Q: The target is a transcriptional regulator protein from Gammaproteobacteria, possibly just one domain of it: MIDSGHVQADAALARRLELPEGAEVYRIRRLRFIDGRAVLYCEHYLNPAYFAGILDADLTQSLTALYAERYGIRYGRVRFDMLPTLLPQEAATMLKVTYGSPSLFITRVNRDQHDRVIDCDLEYWRYDALHIDVEAVANDEG

The starting binder is a nanobody: EVQLVESGGGLVQAGGSLRLSCVASGITISNGFLAWYRQPPGNERDWVATILGDRIFYADSVKGRFTVSRDNAKNTLYLQMNSLEPEDTATYYCWDNTREIWGQGTLVTVSS

Modelled complex:
Amino acid sequence: MIDSGHVQADAALARRLELPEGAEVYRIRRLRFIDGRAVLYCEHYLNPAYFAGILDADLTQSLTALYAERYGIRYGRVRFDMLPTLLPQEAATMLKVTYGSPSLFITRVNRDQHDRVIDCDLEYWRYDALHIDVEAVANDEG
Amino acid sequence: EVQLVESGGGLVQAGGSLRLSCVASGITISNGFLAWYRQPPGNERDWVATILGDRIFYADSVKGRFTVSRDNAKNTLYLQMNSLEPEDTATYYCWDNTREIWGQGTLVTVSS
Repeated sequence: MIDSGHVQADAALARRLELPEGAEVYRIRRLRFIDGRAVLYCEHYLNPAYFAGILDADLTQSLTALYAERYGIRYGRVRFDMLPTLLPQEAATMLKVTYGSPSLFITRVNRDQHDRVIDCDLEYWRYDALHIDVEAVANDEG
Repeated sequence: EVQLVESGGGLVQAGGSLRLSCVASGITISNGFLAWYRQPPGNERDWVATILGDRIFYADSVKGRFTVSRDNAKNTLYLQMNSLEPEDTATYYCWDNTREIWGQGTLVTVSS
């Protein structure tokens, strides 16, 4: 985990979370590594109405497990948007690559078991990590 | 083998200061992705601060009172704690985010 705290939702984030623009939400920023190399920069945006007190919890554990065990929240419907993109400056800095480097950008809008929008995840994947994964999948069926 | 060893904990009066050390071995902290966490008695482990390269991030509860620094020659991460409050009483842990390795912890007790 890089950090956690409160932020105000801009228009795009507020629409994804079904909240008013400028609403205060929780943000948890994470960086994932494979073989000592950063491969994923992730921003988790949580609706505080469903996650009161979560910023005081141990955020080194699985967030999905924490949601289920502490809040009784199970994921229901998930919307994925996947776009090839260029890394924005903050993501490139976090991943230690050149600004504008190729990326797969994944947006996840998660609904709980009651079909309420509870969180939105922004994922920036290094492009070259996907080459490694594709090669492995292509050979597993042969 | 990677090890993180915290030290510098103890009993201190409210308003006082204390400096914690985390000595690393098996990794180089100069470009490390490290953090300080704390676990108050009977409570969950709580994020305090993160260092990622030259960038440092603080929890709101400690911002302005705690300072993270490092000494690359000694491979040591520091947490300078000023204006201590009884709510800062906890076991403080050093954490390697990349390898997900905890130190053993050092107890800080702040008396009123």

How does it sit on the target?

A: All structures and binding effects here are computer predictions, not measurements. Numbering runs sequentially along each chain, without an antibody scheme.

The binder's F33, W47, T50, L52, F57 and N97 gather around the target's first residues, M1 to D3, with F33 and L52 also reaching the strand residue L31. The binder's Y37, W95 and W102 meet the target's loop residue T60. Salt bridges join binder E44 to target R70 and binder R55 to target E90.

Q: How do N to S at position 31 and N to R at position 97 affect the binder's recognition of the target?

A: Predicted recognition suffers badly. The binder's N31, in CDR1, only grazes the target's K96, while N97, in CDR3, hydrogen bonds to the backbone of target M1. The variant has no reliable placement. Bulky arginine may disturb that bond, but the two replacements cannot be judged separately.

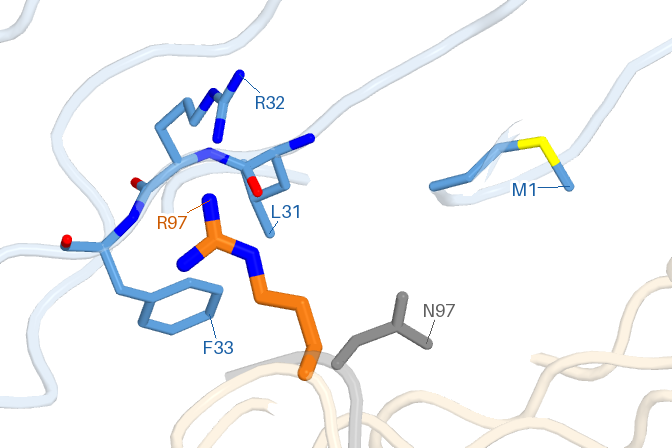
N to R at position 97, overlaid on the parent's pose near target M1, L31, R32 and F33, with the old side chain gray, the new one orange and target residues blue. Only one of the repeated predictions is pictured each time, with dashes for its possible hydrogen bonds; only those that persist from model to model count as bonds in the text.

Q: Do R to K at position 55 and N to G at position 97 disrupt association with the target?

A: Yes, predicted association is severely disrupted, and no clear binding mode emerges. Lysine keeps the charge that CDR2's R55 offers the target's helix residue E90, but has less reach. Glycine removes the side chain beside target M1. Either could matter.

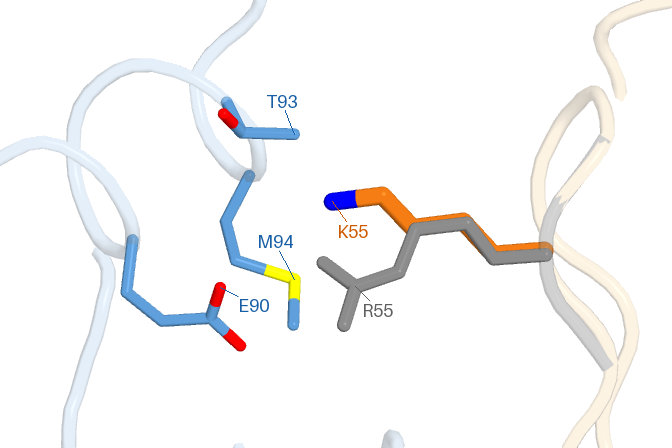
R to K at position 55, overlaid on the parent's pose near target E90, T93 and M94.

Q: Do N to W at position 31 and F to V at position 33 reduce the binder's affinity?

A: Yes, they sharply reduce predicted affinity, leaving the binder's position uncertain. Its F33, in CDR1, lies against the target's M1, I2, L31 and F33. Valine is probably too small for that hydrophobic patch, though a large tryptophan near target K96 could also interfere.

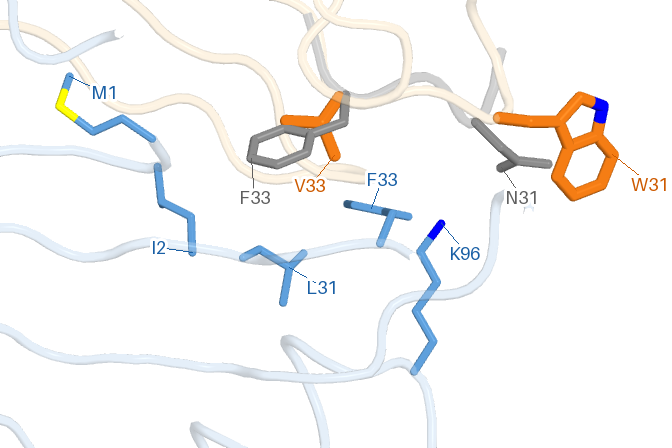
F to V at position 33 and N to W at position 31, overlaid on the parent's pose near target M1, I2, L31, F33 and K96.

Q: With R to L at position 55 and T to V at position 98, is the variant expected to keep, gain or lose binding?

A: It is likely to lose a great deal, and it finds no dependable pose. Leucine cannot form the salt bridge to target E90. Valine removes a hydroxyl from T98, the CDR3 residue resting against target F33. This pair does not reveal which change costs more.

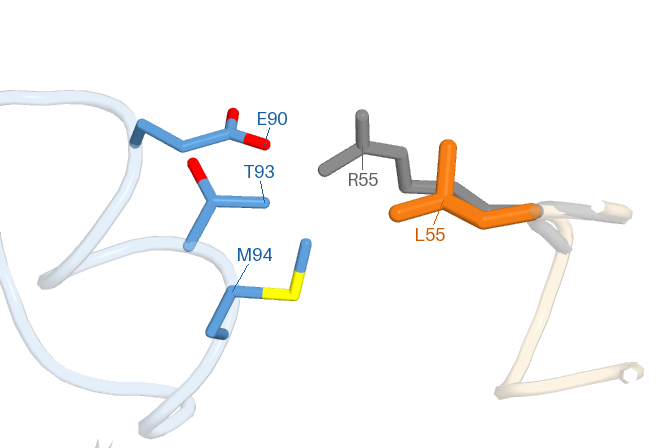
R to L at position 55, overlaid on the parent's pose near target E90, T93 and M94.

Q: Does F to M at position 57 make the binder stick better?

A: No, it makes predicted binding much worse. The binder's F57, in CDR2, covers the target's I2, D3 and M94, and with methionine there is no convincing complex. Both side chains are hydrophobic, which suggests that the flat, rigid ring matters.

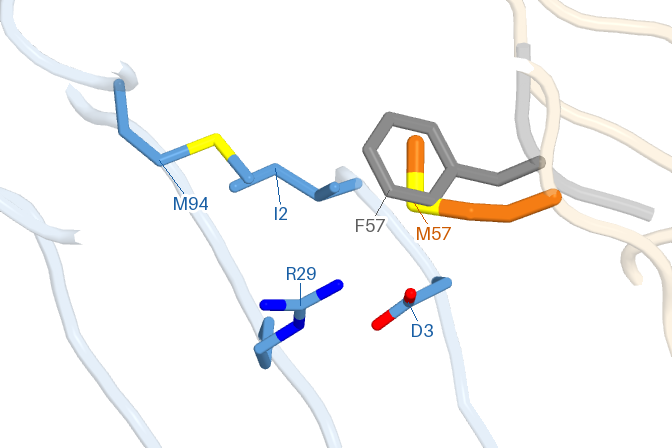
F to M at position 57, with target I2, D3, R29 and M94.

Q: What would you expect from T to V at both position 50 and position 98?

A: Expect weaker binding, probably. In the parent sequence, CDR2's T50 touches target I2 and hydrogen bonds to its backbone, while T98 touches target F33. The variant sits differently, with V50 against target L130 and V98 against target Y75 and R108. Valine resembles threonine in shape but lacks its hydroxyl, so one or both hydroxyls may help hold the original arrangement.

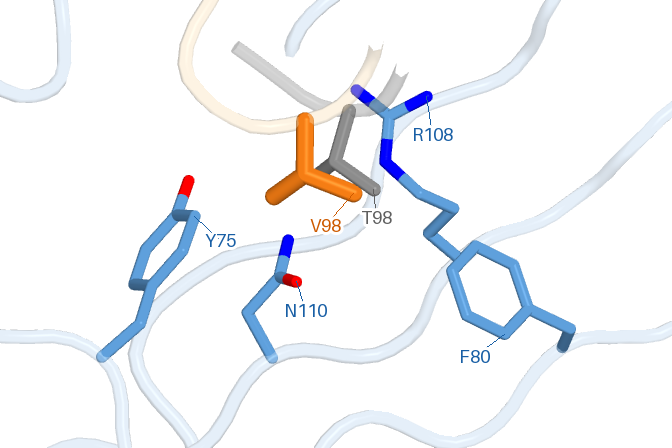
T to V at position 98, with the old binder overlaid on the new pose near target Y75, F80, R108 and N110.

Q: What do F to M at position 33 and F to R at position 57 do to recognition?

A: Recognition is predicted to suffer heavily, with no settled placement. The binder gives up the ring over target M1, I2, L31 and F33 and the ring over target I2, D3 and M94. Flexible side chains may fit these largely nonpolar surfaces poorly, though their separate costs are unknown.

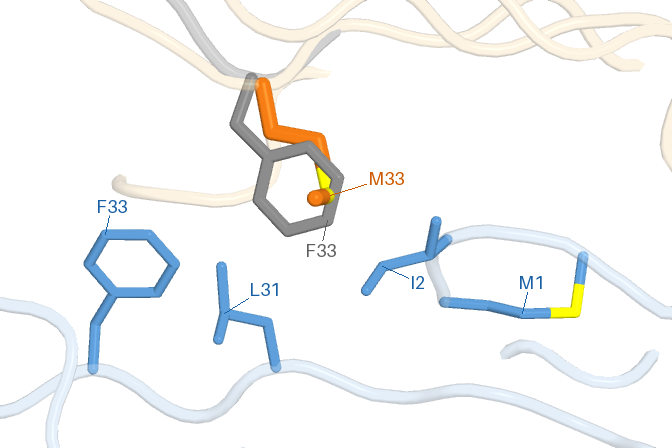
F to M at position 33, overlaid on the parent's pose near target M1, I2, L31 and F33.

Q: Does F to Y at position 57 disrupt association?

A: No, predicted association is essentially unaffected. Tyrosine still lies against the target's I2 and D3, apparently because it keeps the ring. The contact with target M94 disappears, as does the salt bridge from binder R55 to target E90. With no gain, the starting design remains the parent sequence.

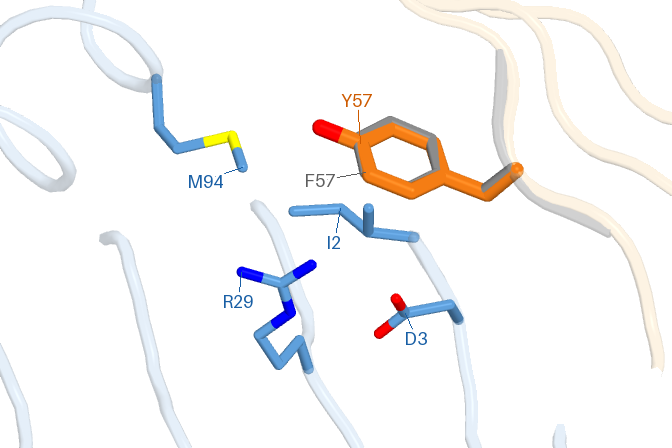
F to Y at position 57, with target I2, D3, R29 and M94.

Q: Does F to Y at position 57, together with E to D at position 100, reduce affinity?

A: Yes, predicted affinity falls steeply, and the pose becomes unreliable. Tyrosine alone is tolerated, which points to the shorter acid at position 100 or to the combination. The binder's E100, in CDR3, has no lasting contact with the target, so the contacts do not explain this.

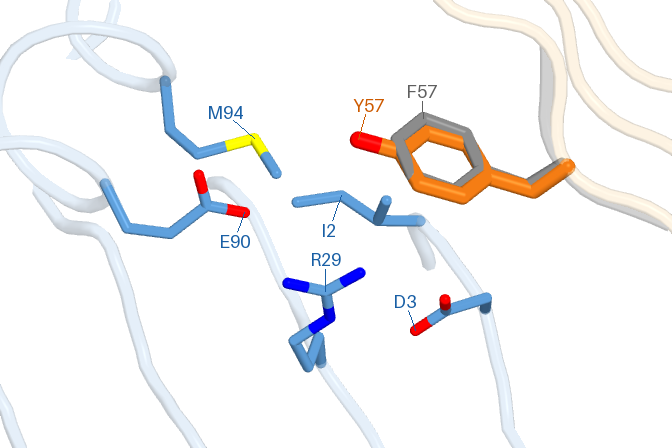
F to Y at position 57, overlaid on the parent's pose near target I2, D3, R29, E90 and M94.

Q: Should binding be kept, gained or lost with F to L at position 57 and W to L at position 95?

A: A large loss is predicted, with no trustworthy placement. Smaller leucines replace the ring over target I2, D3 and M94 and the CDR3 tryptophan against target T60. The methionine result makes position 57 a plausible cause, but neither leucine is examined alone.

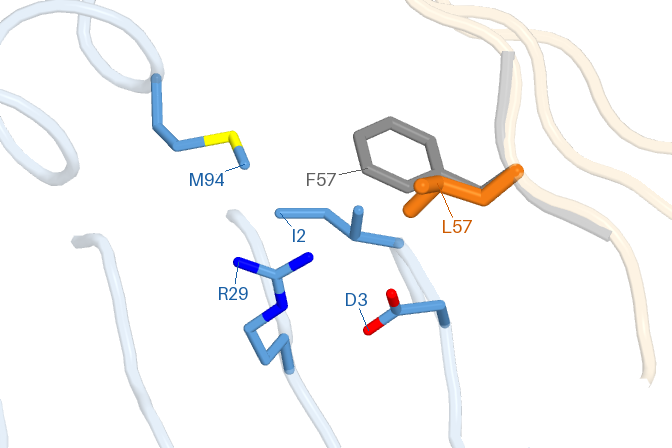
F to L at position 57, overlaid on the parent's pose near target I2, D3, R29 and M94.

Q: Does the binder stick better with F to V at position 57?

A: No, modelled binding is far worse, and the binder has no well-defined position. Short, branched valine probably cannot cover the target's I2, D3 and M94 as phenylalanine does.

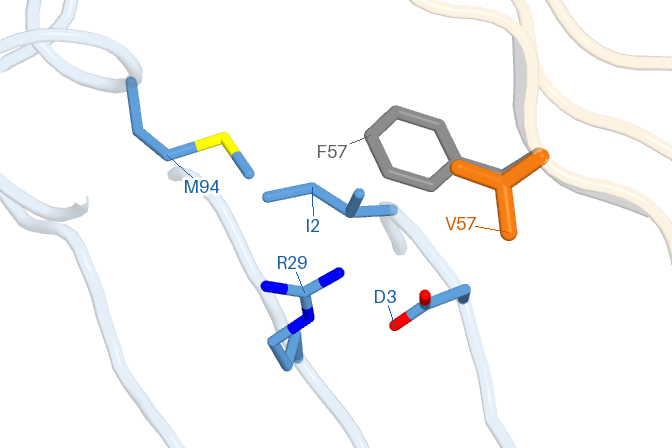
F to V at position 57, overlaid on the parent's pose near target I2, D3, R29 and M94.

Q: What would you expect from N to E at position 97?

A: Expect stronger binding, probably. Glutamate keeps the hydrogen bond to the backbone of target M1 and also nestles against that residue. Its extra length may allow a closer fit while preserving the polar contact. This variant becomes the parent sequence.

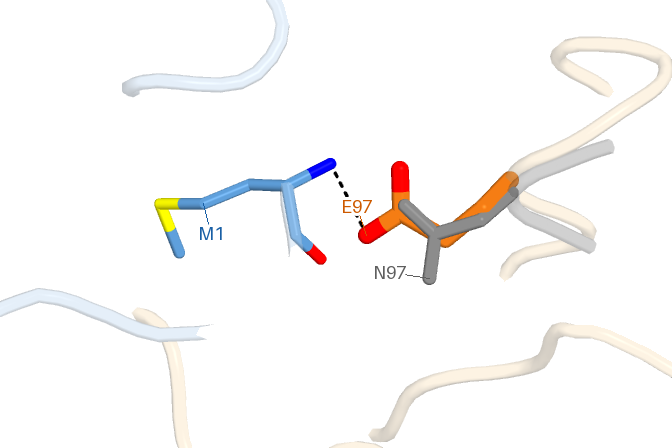
N to E at position 97, with target M1.

Q: Starting from that parent sequence, how does F to N at position 57 affect recognition?

A: Predicted recognition suffers greatly, and no clear pose remains. Small, polar asparagine offers little to the target's hydrophobic I2 and M94. Like the methionine and valine results, this suggests a need for an aromatic ring.

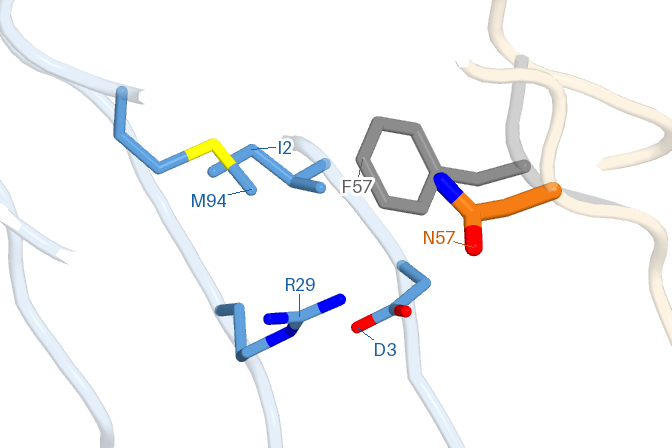
F to N at position 57, with target I2, D3, R29 and M94.

Q: Does T to V at position 98, on its own, disrupt association?

A: Yes, association is strongly disrupted in the prediction, and the placement is uncertain. This replacement may therefore have contributed to both earlier losses involving it. The contacts do not explain why, since valine could seemingly rest against target F33 as threonine does. The hydroxyl might help shape CDR3.

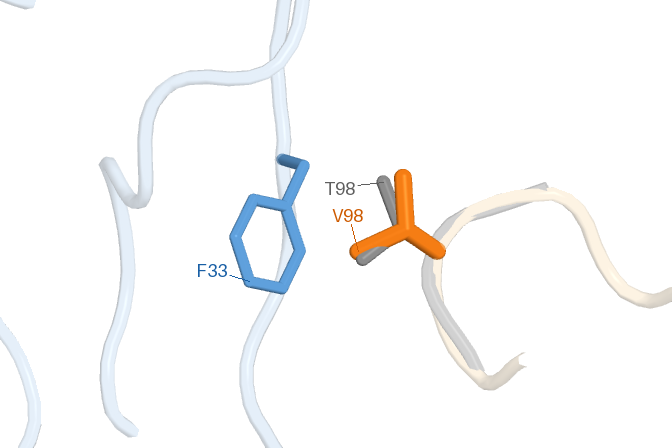
T to V at position 98, overlaid on the parent's pose near target F33.

Q: Do G to D at position 53 and W to R at position 95 reduce affinity?

A: No, they raise predicted affinity, and both are carried forward. The binder's G53, in CDR2, has no stable target contact, whereas aspartate forms a salt bridge with the target's loop residue K96. Arginine meets target T60, as tryptophan did. Meanwhile, binder R45 loses a salt bridge to target D58, and E97 loses its close fit against M1 but keeps the hydrogen bond. The new charge pair plausibly helps, though neither replacement can take the credit alone.

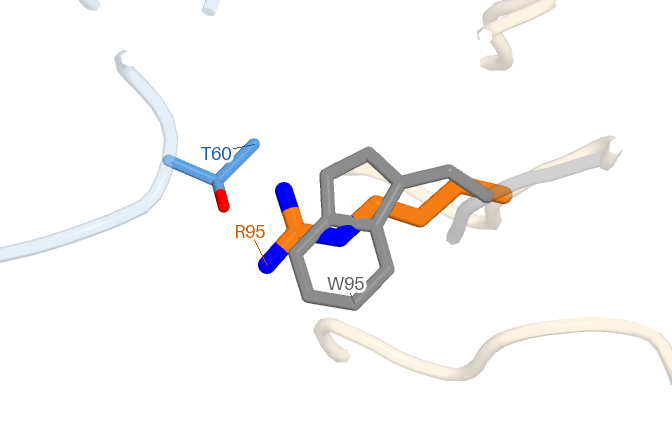
W to R at position 95, with target T60.

Q: Which design is best overall?

A: The one combining G to D at position 53, W to R at position 95 and N to E at position 97. It is predicted to bind far better than the starting design, with a confidently modelled interface.

Its sequence is: EVQLVESGGGLVQAGGSLRLSCVASGITISNGFLAWYRQPPGNERDWVATILDDRIFYADSVKGRFTVSRDNAKNTLYLQMNSLEPEDTATYYCRDETREIWGQGTLVTVSS

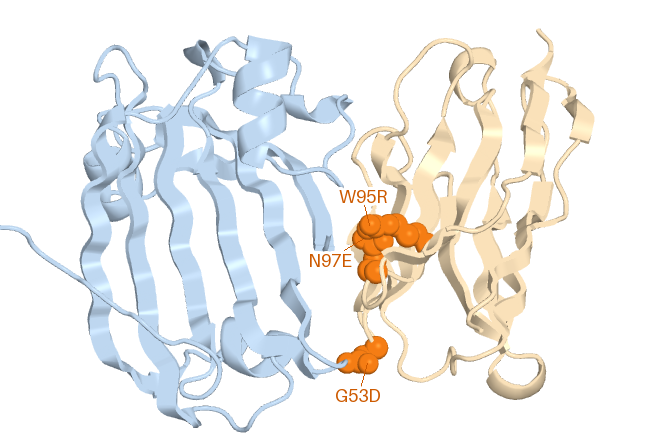
The whole final complex, with the target pale blue, the binder pale orange and side chains that differ from the start shown as orange spheres.

Q: What does this target want from a binder?

A: The predictions favor close cover of the target's first residues and the hydrophobic patch beside them. That means an aromatic ring at binder position 57, either F or Y, and probably F at 33, although it is only ever replaced alongside another residue. They favor polar partners for the target's backbone, T50 for I2 and E97 for M1, and threonine at 98 beside target F33.

Around this core, the best design pairs binder D53 with target K96, R55 with E90 and E44 with R70, while binder Y37, R95 and W102 meet target T60.

The predictions argue against nonaromatic residues at 57 and valine at 98. Even conservative replacements call for caution, as with E to D at position 100, which accompanies a large predicted loss despite the parent residue having no steady contact with the target.